The binder covers a mostly helical surface of a bacterial ribbon-helix-helix protein of the CopG family, where leucine, methionine and tyrosine side chains lie among charged ones. The binder is a nanobody, and both chains are numbered sequentially, without an antibody numbering scheme. All structures and outcomes here are computed predictions, untested by experiment.

Target sequence: MTAKRKVSVSLDEDLVAELEAADEALSGQVNEAIRAEVERRRRNRLLTGMLDSLDAEYGPVDEALVAKYTELL

Starting nanobody: EVQLVESGGGLVQPGRSLTLSCAASGFTVSDSFLGWYRQAPGKQRELVAAIVDDRTVYADSVKGRFTISRDNAKNSIYLQMNSLRPEDTALYYCAAWILGGDPPKTYWGQGTQVTVSS

Folding the sequences together gives this model.
Amino acid sequence: MTAKRKVSVSLDEDLVAELEAADEALSGQVNEAIRAEVERRRRNRLLTGMLDSLDAEYGPVDEALVAKYTELL
Amino acid sequence: EVQLVESGGGLVQPGRSLTLSCAASGFTVSDSFLGWYRQAPGKQRELVAAIVDDRTVYADSVKGRFTISRDNAKNSIYLQMNSLRPEDTALYYCAAWILGGDPPKTYWGQGTQVTVSS
């Protein structure tokens, strides 16, 4: 169960116009966009931490392995 | 205490299937970067598959044959290995990177042996 908290933000007018043109609720669209970005940032922190750990333990990480992990972002 | 325990390895004939399990404790798998790695004698440890959130990646050599999955309720990850080949013979390791882990390092299990032979 997820509670919601009202907040006030300012968005660029061109972004708002695009969101309103989609004929879907503005708050839902913003919530999904923010959720996606927050999750992407968390994955990036995990990836960076994993790569730094491997580098410290085994030396520079192979480029092919880095490319594979980047696919997870 | 962070712990990873692999199981499910064994000796199987080519073309058969195995499921590896990795039970985690001391952290939550749903919030972590997890993967399966393998190491054959005389070779470097290599990535087999990794999972974070609902995203997965596979080594080219196993793509289409192996499937990584996560069961958050059992705090475990799995590797379904189909169409096994002799070149899949290796010691298979479960590994995790934990956000905010202390110490901040990669955690490894002890490994489970998979041997594919006639």
């Amino acid at each position: 169960m997820t509670a919601k908290r009202k907040v006030s933000v300012s968005l660029d007018e061109d972004l708002v116009a695009e969101l309103e043109a989609a004929d879907e609720a503005l708050s839902g669209q913003v919530n999904e966009a923010i959720r996606a970005e927050v999750e992407r940032r968390r994955r990036n922190r995990l990836l960076t931490g994993m790569l730094d750990s491997l580098d410290a333990e085994y030396g520079p990480v192979d480029e092919a392995l880095v490319a594979k992990y980047t696919e997870l972002l | 205490e962070v712990q990873l325990v692999e199981s499910g390895g064994g000796l199987v004939q080519p073309g058969r299937s195995l499921t590896l399990s990795c039970a985690a404790s001391g952290f939550t798998v749903s919030d972590s970067f997890l993967g399966w790695y393998r190491q054959a004698p005389g070779k470097q440890r290599e990535l087999v598959a990794a999972i974070v959130d609902d995203r997965t990646v596979y080594a080219d050599s196993v793509k289409g044959r192996f499937t990584i999955s996560r069961d958050n309720a059992k705090n475990s990850i799995y590797l379904q290995m189909n169409s096994l080949r002799p070149e899949d013979t290796a010691l298979y390791y479960c590994a995790a990177w934990i956000l905010g882990g202390d110490p901040p390092k990669t955690y490894w299990g002890q490994g489970t042996q998979v041997t594919v032979s006639s």

At the start, the binder's CDR2 meets target R42, R43 and the end of the chain, from K68 to L73. CDR3 lies along target L46 to S53, with CDR1 and the framework adding further contacts. Each variant is made from the best design so far, the baseline, and compared with it.

The first variant combines T56F in CDR2 with W97Q in CDR3. T56 only grazes target L72, while W97 rests on L46, G49, M50 and S53. The pair is predicted to be advantageous and becomes the baseline. F56 stays peripheral, and Q97 trades packing on S53 for a hydrogen bond to the target's M50 backbone, a possible source of the gain.

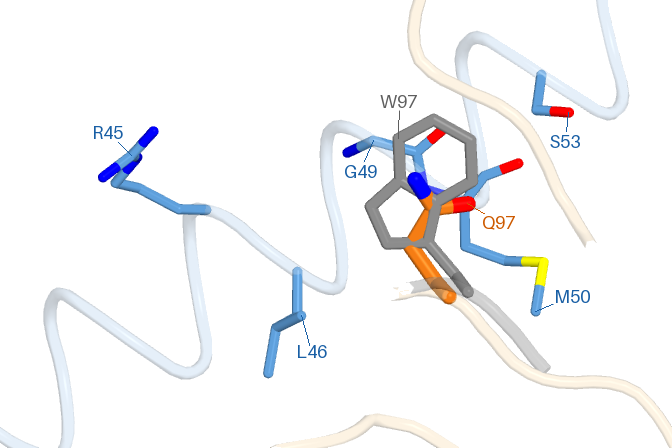
W97Q near target R45, L46, G49, M50 and S53, with the old side chain gray, the new one orange and target residues blue. The close-ups each come from a single predicted structure, whose polar contacts are dashed; the text follows the consensus of the predictions, so the two can differ.

Next, F56T replaces the ring that skims target L72 with the original threonine. Predicted affinity is higher, and the change is kept. Threonine makes just as little contact, so the interface does not explain the difference. W97Q is now the only change from the start, which shows it to be favorable in this setting.

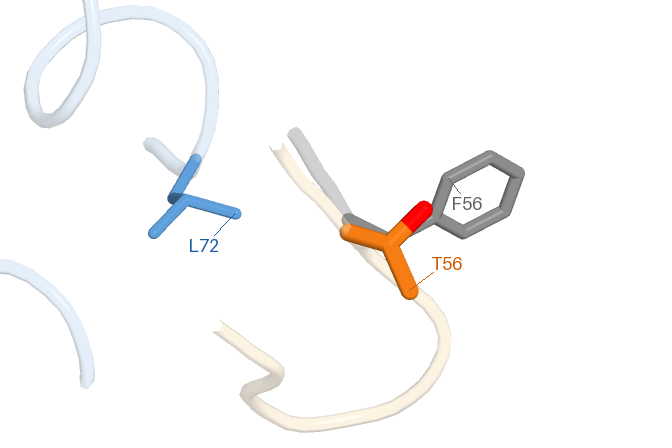
F56T beside target L72.

V57I enlarges a CDR2 residue lying against target K68, E71 and L72. The modelled interaction gets stronger, and I57 is carried forward. It touches K68, Y69 and L72, so the extra carbon probably helps by reaching the tyrosine.

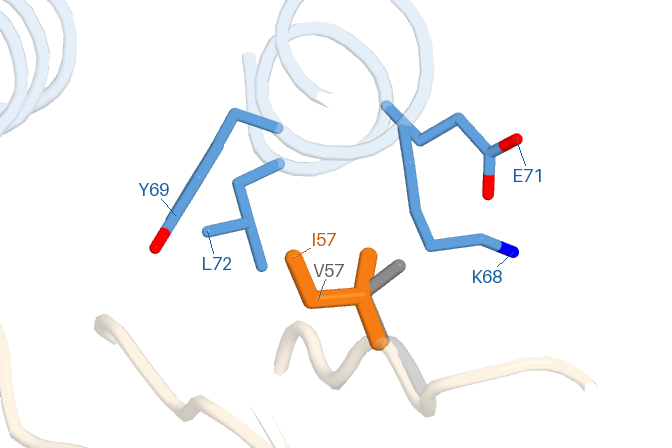
V57I among target K68, Y69, E71 and L72.

In CDR3, P104V replaces a proline that brushes target G49. This variant scores far below the baseline. Valine finds no lasting contact, and losing the proline ring may alter how this version of the loop sits.

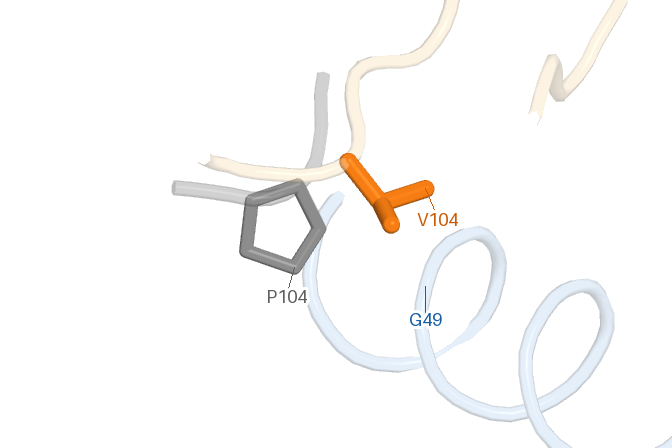
P104V beside target G49.

R55Y and Y58E come together in CDR2. R55 lies against target R43, L72 and L73 and hydrogen bonds to the L73 backbone, while the backbone of binder Y58 bonds to target K68. Predicted affinity is much lower. No reliable binding pose emerges, and the effects of the two changes cannot be separated.

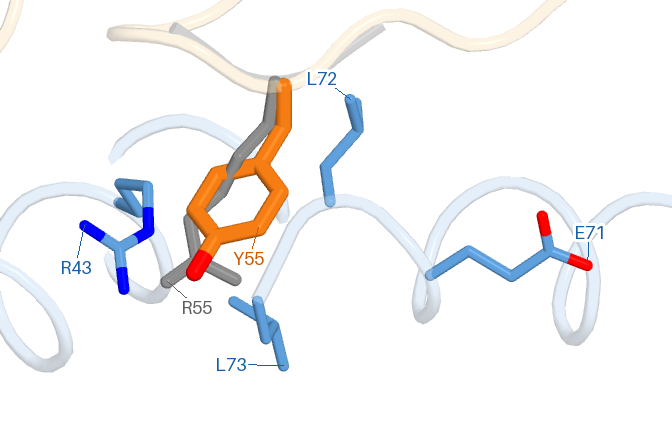
R55Y, superimposed on the earlier pose, with target R43, E71, L72 and L73.

R55W changes only that arginine, which holds target L73 but sits near the like charge of R43. It is predicted to be severely damaging. The binder's placement becomes uncertain, suggesting that a bulky ring cannot stand in for arginine's flexible reach and hydrogen bonding.

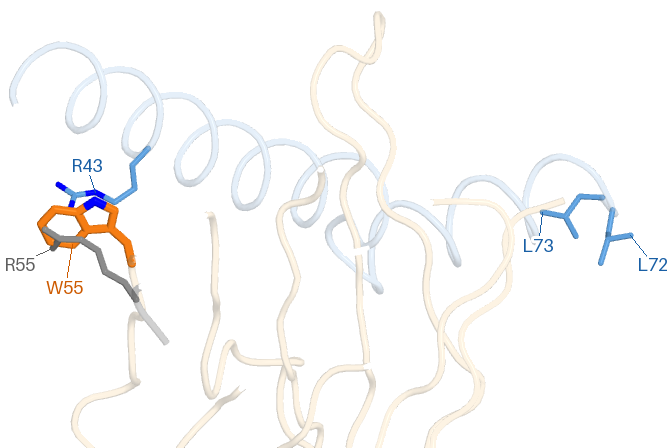
R55W with target R43, L72 and L73.

Another variant joins A50G, I57F and T106V. In CDR2, A50 scarcely reaches target L72 and I57 sits on K68, Y69 and L72; in CDR3, T106 touches M50 and hydrogen bonds to S53. The modelled interaction gets much weaker, with no dependable pose. Crowding by phenylalanine or loss of the threonine hydroxyl could contribute, but no change is isolated.

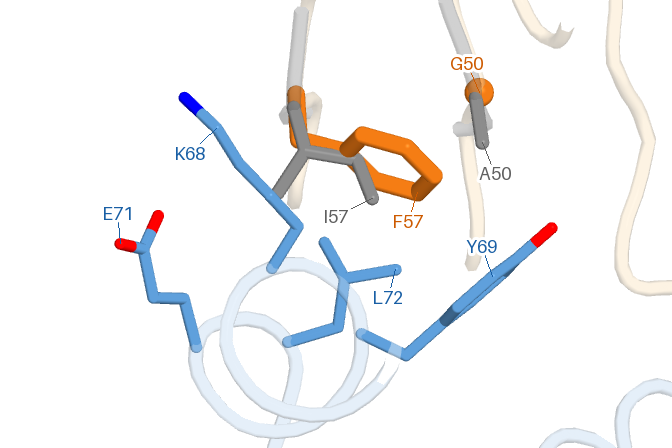
I57F and A50G with target K68, Y69, E71 and L72.

T106P replaces the threonine that leans on target M50 and bonds to S53 through both backbone and side chain. The change is predicted to be tolerated, scoring about level, and the baseline keeps T106. Proline loses the hydrogen bonds but nestles against M50 and S53, which may compensate.

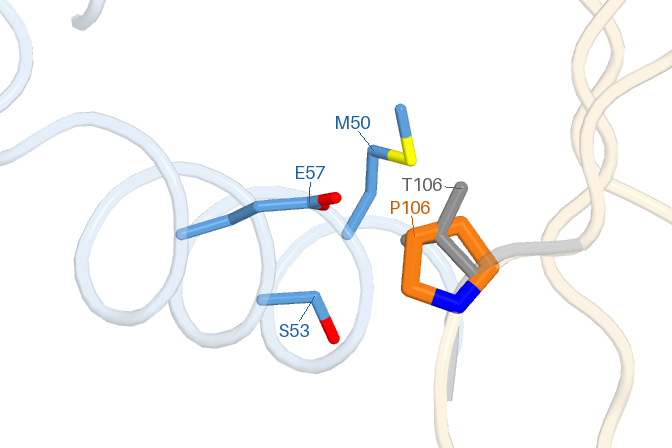
T106P near target M50, S53 and E57.

I57M swaps the branched side chain on target K68, Y69 and L72 for a flexible one. Predicted affinity is lower. Methionine reaches the same residues, but neighboring binder Y58 loses its backbone bond to K68, so a compact, branched residue may hold this strand in place better.

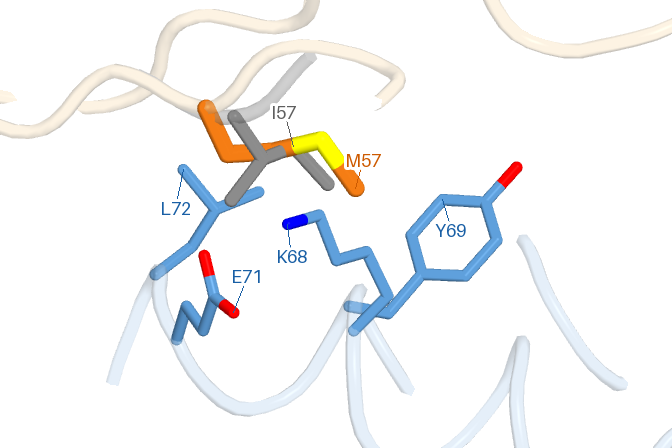
I57M among target K68, Y69, E71 and L72.

R55E reverses the charge of the residue touching target R43, L72 and L73. It scores far below the baseline and yields no trustworthy pose. Any attraction to R43 apparently fails to make up for the arginine's contacts.

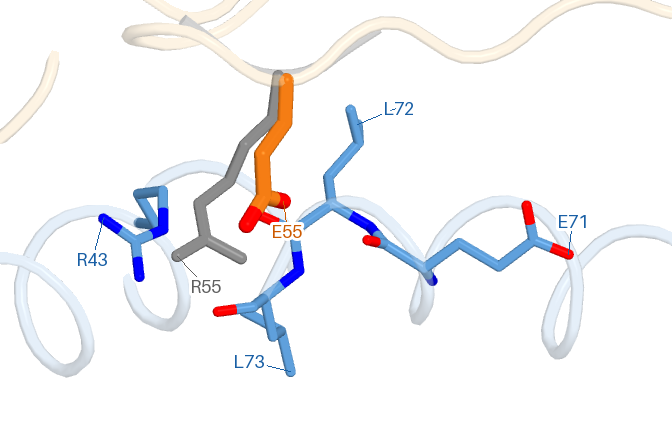
R55E, overlaid on the earlier pose, with target R43, E71, L72 and L73.

S32G in CDR1 is paired with D53N in CDR2. S32 makes only glancing contact with target L46, whereas D53 forms salt bridges with R42 and R43. Together they are predicted to be highly damaging, and the binder cannot be placed with confidence. The lost charge is a plausible cause, although glycine may also loosen CDR1.

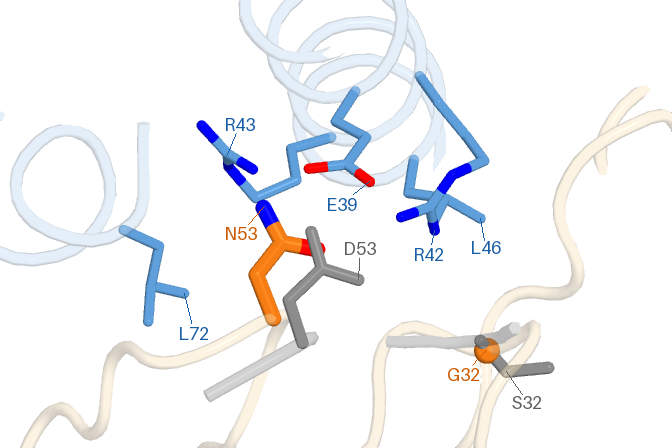
D53N and S32G, superimposed on the earlier pose, with target E39, R42, R43, L46 and L72.

The next variant combines F33I in CDR1 with Q97W and P104V in CDR3. F33 lies on target L46, M50, Y69 and L72; Q97 contacts L46, G49 and M50, bonding to the M50 backbone; P104 grazes G49. The modelled interaction gets stronger, and all three changes enter the baseline.

I33 keeps only L46 and M50, W97 covers M50 and L54, and V104 now settles on G49. Binder W108 shifts from target L54 to target Y58, and I57 gains contact with E71. Earlier comparisons favored both Q97 and P104, so context matters. Perhaps the smaller I33 lets CDR3 sit differently on the hydrophobic helix face, but no single change can take the credit.

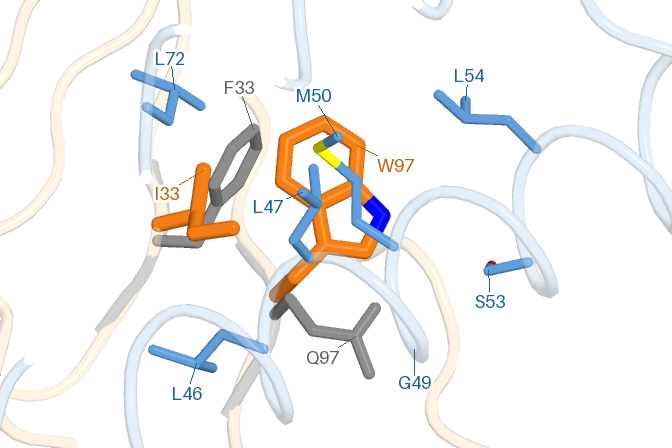
F33I and Q97W with target L46, L47, G49, M50, S53, L54 and L72.

D53N now appears alone, neutralizing the aspartate that pairs with target R42 and R43 and lies near E39. Predicted affinity is far lower. Asparagine hardly reaches R43. Since the two side chains are similar in size, the salt bridges probably matter more than any repulsion from E39.

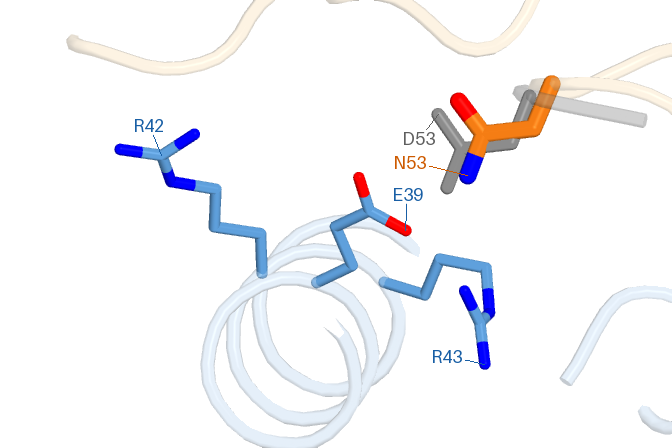
D53N near target E39, R42 and R43.

T106P is tried on the new baseline, where threonine still bonds to target S53 but no longer touches M50. The variant scores far below the baseline. Proline merely skims S53 and E57, and binder W108 loses its hold on target E57 and Y58. Unlike before, there seems to be no packing to offset the lost hydrogen bonds.

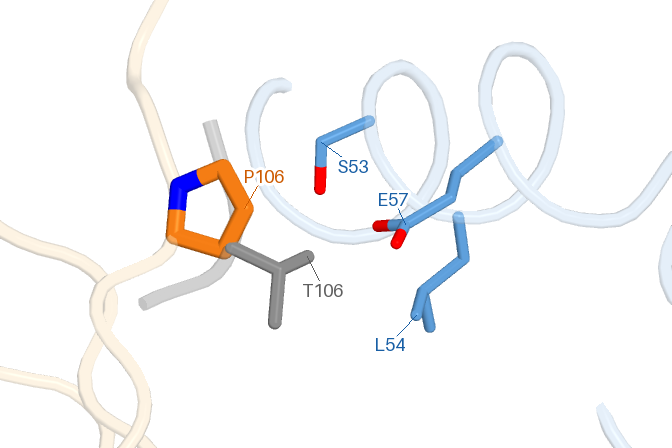
T106P near target S53, L54 and E57.

R55D puts a short acidic side chain in place of the arginine spanning target R43, L72 and L73. The modelled interaction gets much weaker. Aspartate forms a salt bridge with R43 and still touches L72, but loses L73, and binder D53, I57 and T106 also shed contacts. Reaching the target's last residue appears to be worth more than matching the nearby charge.

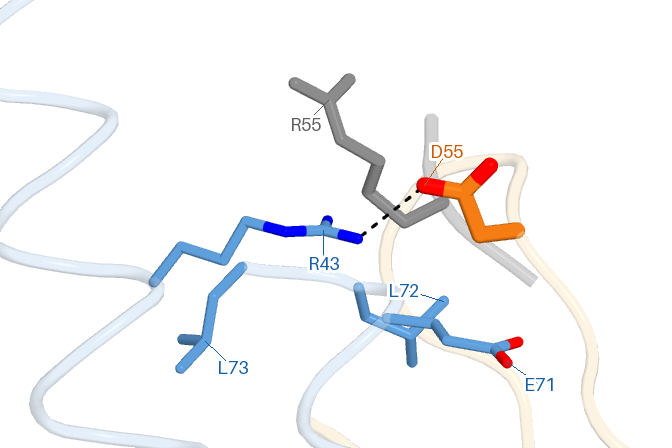
R55D with target R43, E71, L72 and L73.

W97V shrinks the CDR3 residue covering target M50 and L54. It is predicted to be very damaging, leaving no credible pose. Valine is probably too short to offer either tryptophan's broad packing or glutamine's reach toward the target backbone.

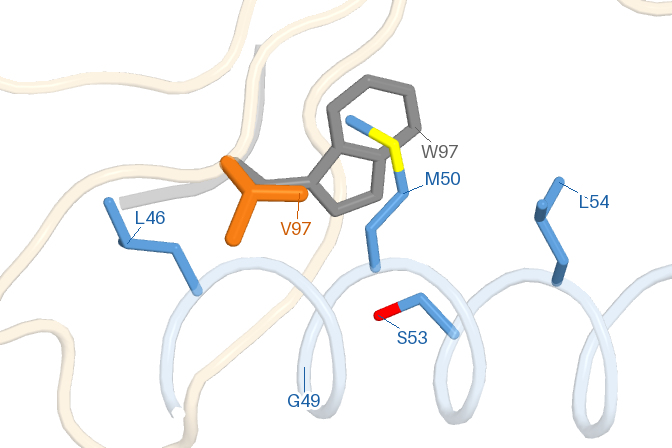
W97V with target L46, G49, M50, S53 and L54.

The best design overall is the baseline set by F33I, Q97W and P104V. It differs from the start by F33I, V57I and P104V and scores far above it, with an interface predicted at moderate confidence.

Final nanobody: EVQLVESGGGLVQPGRSLTLSCAASGFTVSDSILGWYRQAPGKQRELVAAIVDDRTIYADSVKGRFTISRDNAKNSIYLQMNSLRPEDTALYYCAAWILGGDPVKTYWGQGTQVTVSS

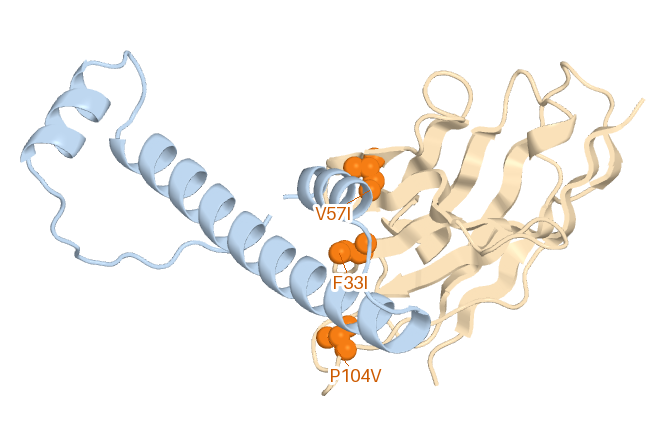
The final complex, with the target pale blue, the binder pale orange and side chains that differ from the start as orange spheres.

For this target, the predictions favor a CDR2 with a negative charge at 53 facing target R42 and R43, arginine at 55 reaching L73, and isoleucine at 57 against K68, Y69 and L72. Along the target's L46 to L54 stretch, they favor hydrophobic binder residues I33, W97 and V104 as a set, with T106 hydrogen bonding to S53. Framework contacts, including binder Y37 to target Y69 and binder D60 to target K68, add to the interface but are not varied here.

The predictions argue against neutralizing binder position 53, aromatic or acidic residues at 55, methionine at 57 and valine at 97. Valine at 104 and proline at 106 depend on their surroundings, so neither should be moved into another design without a fresh comparison.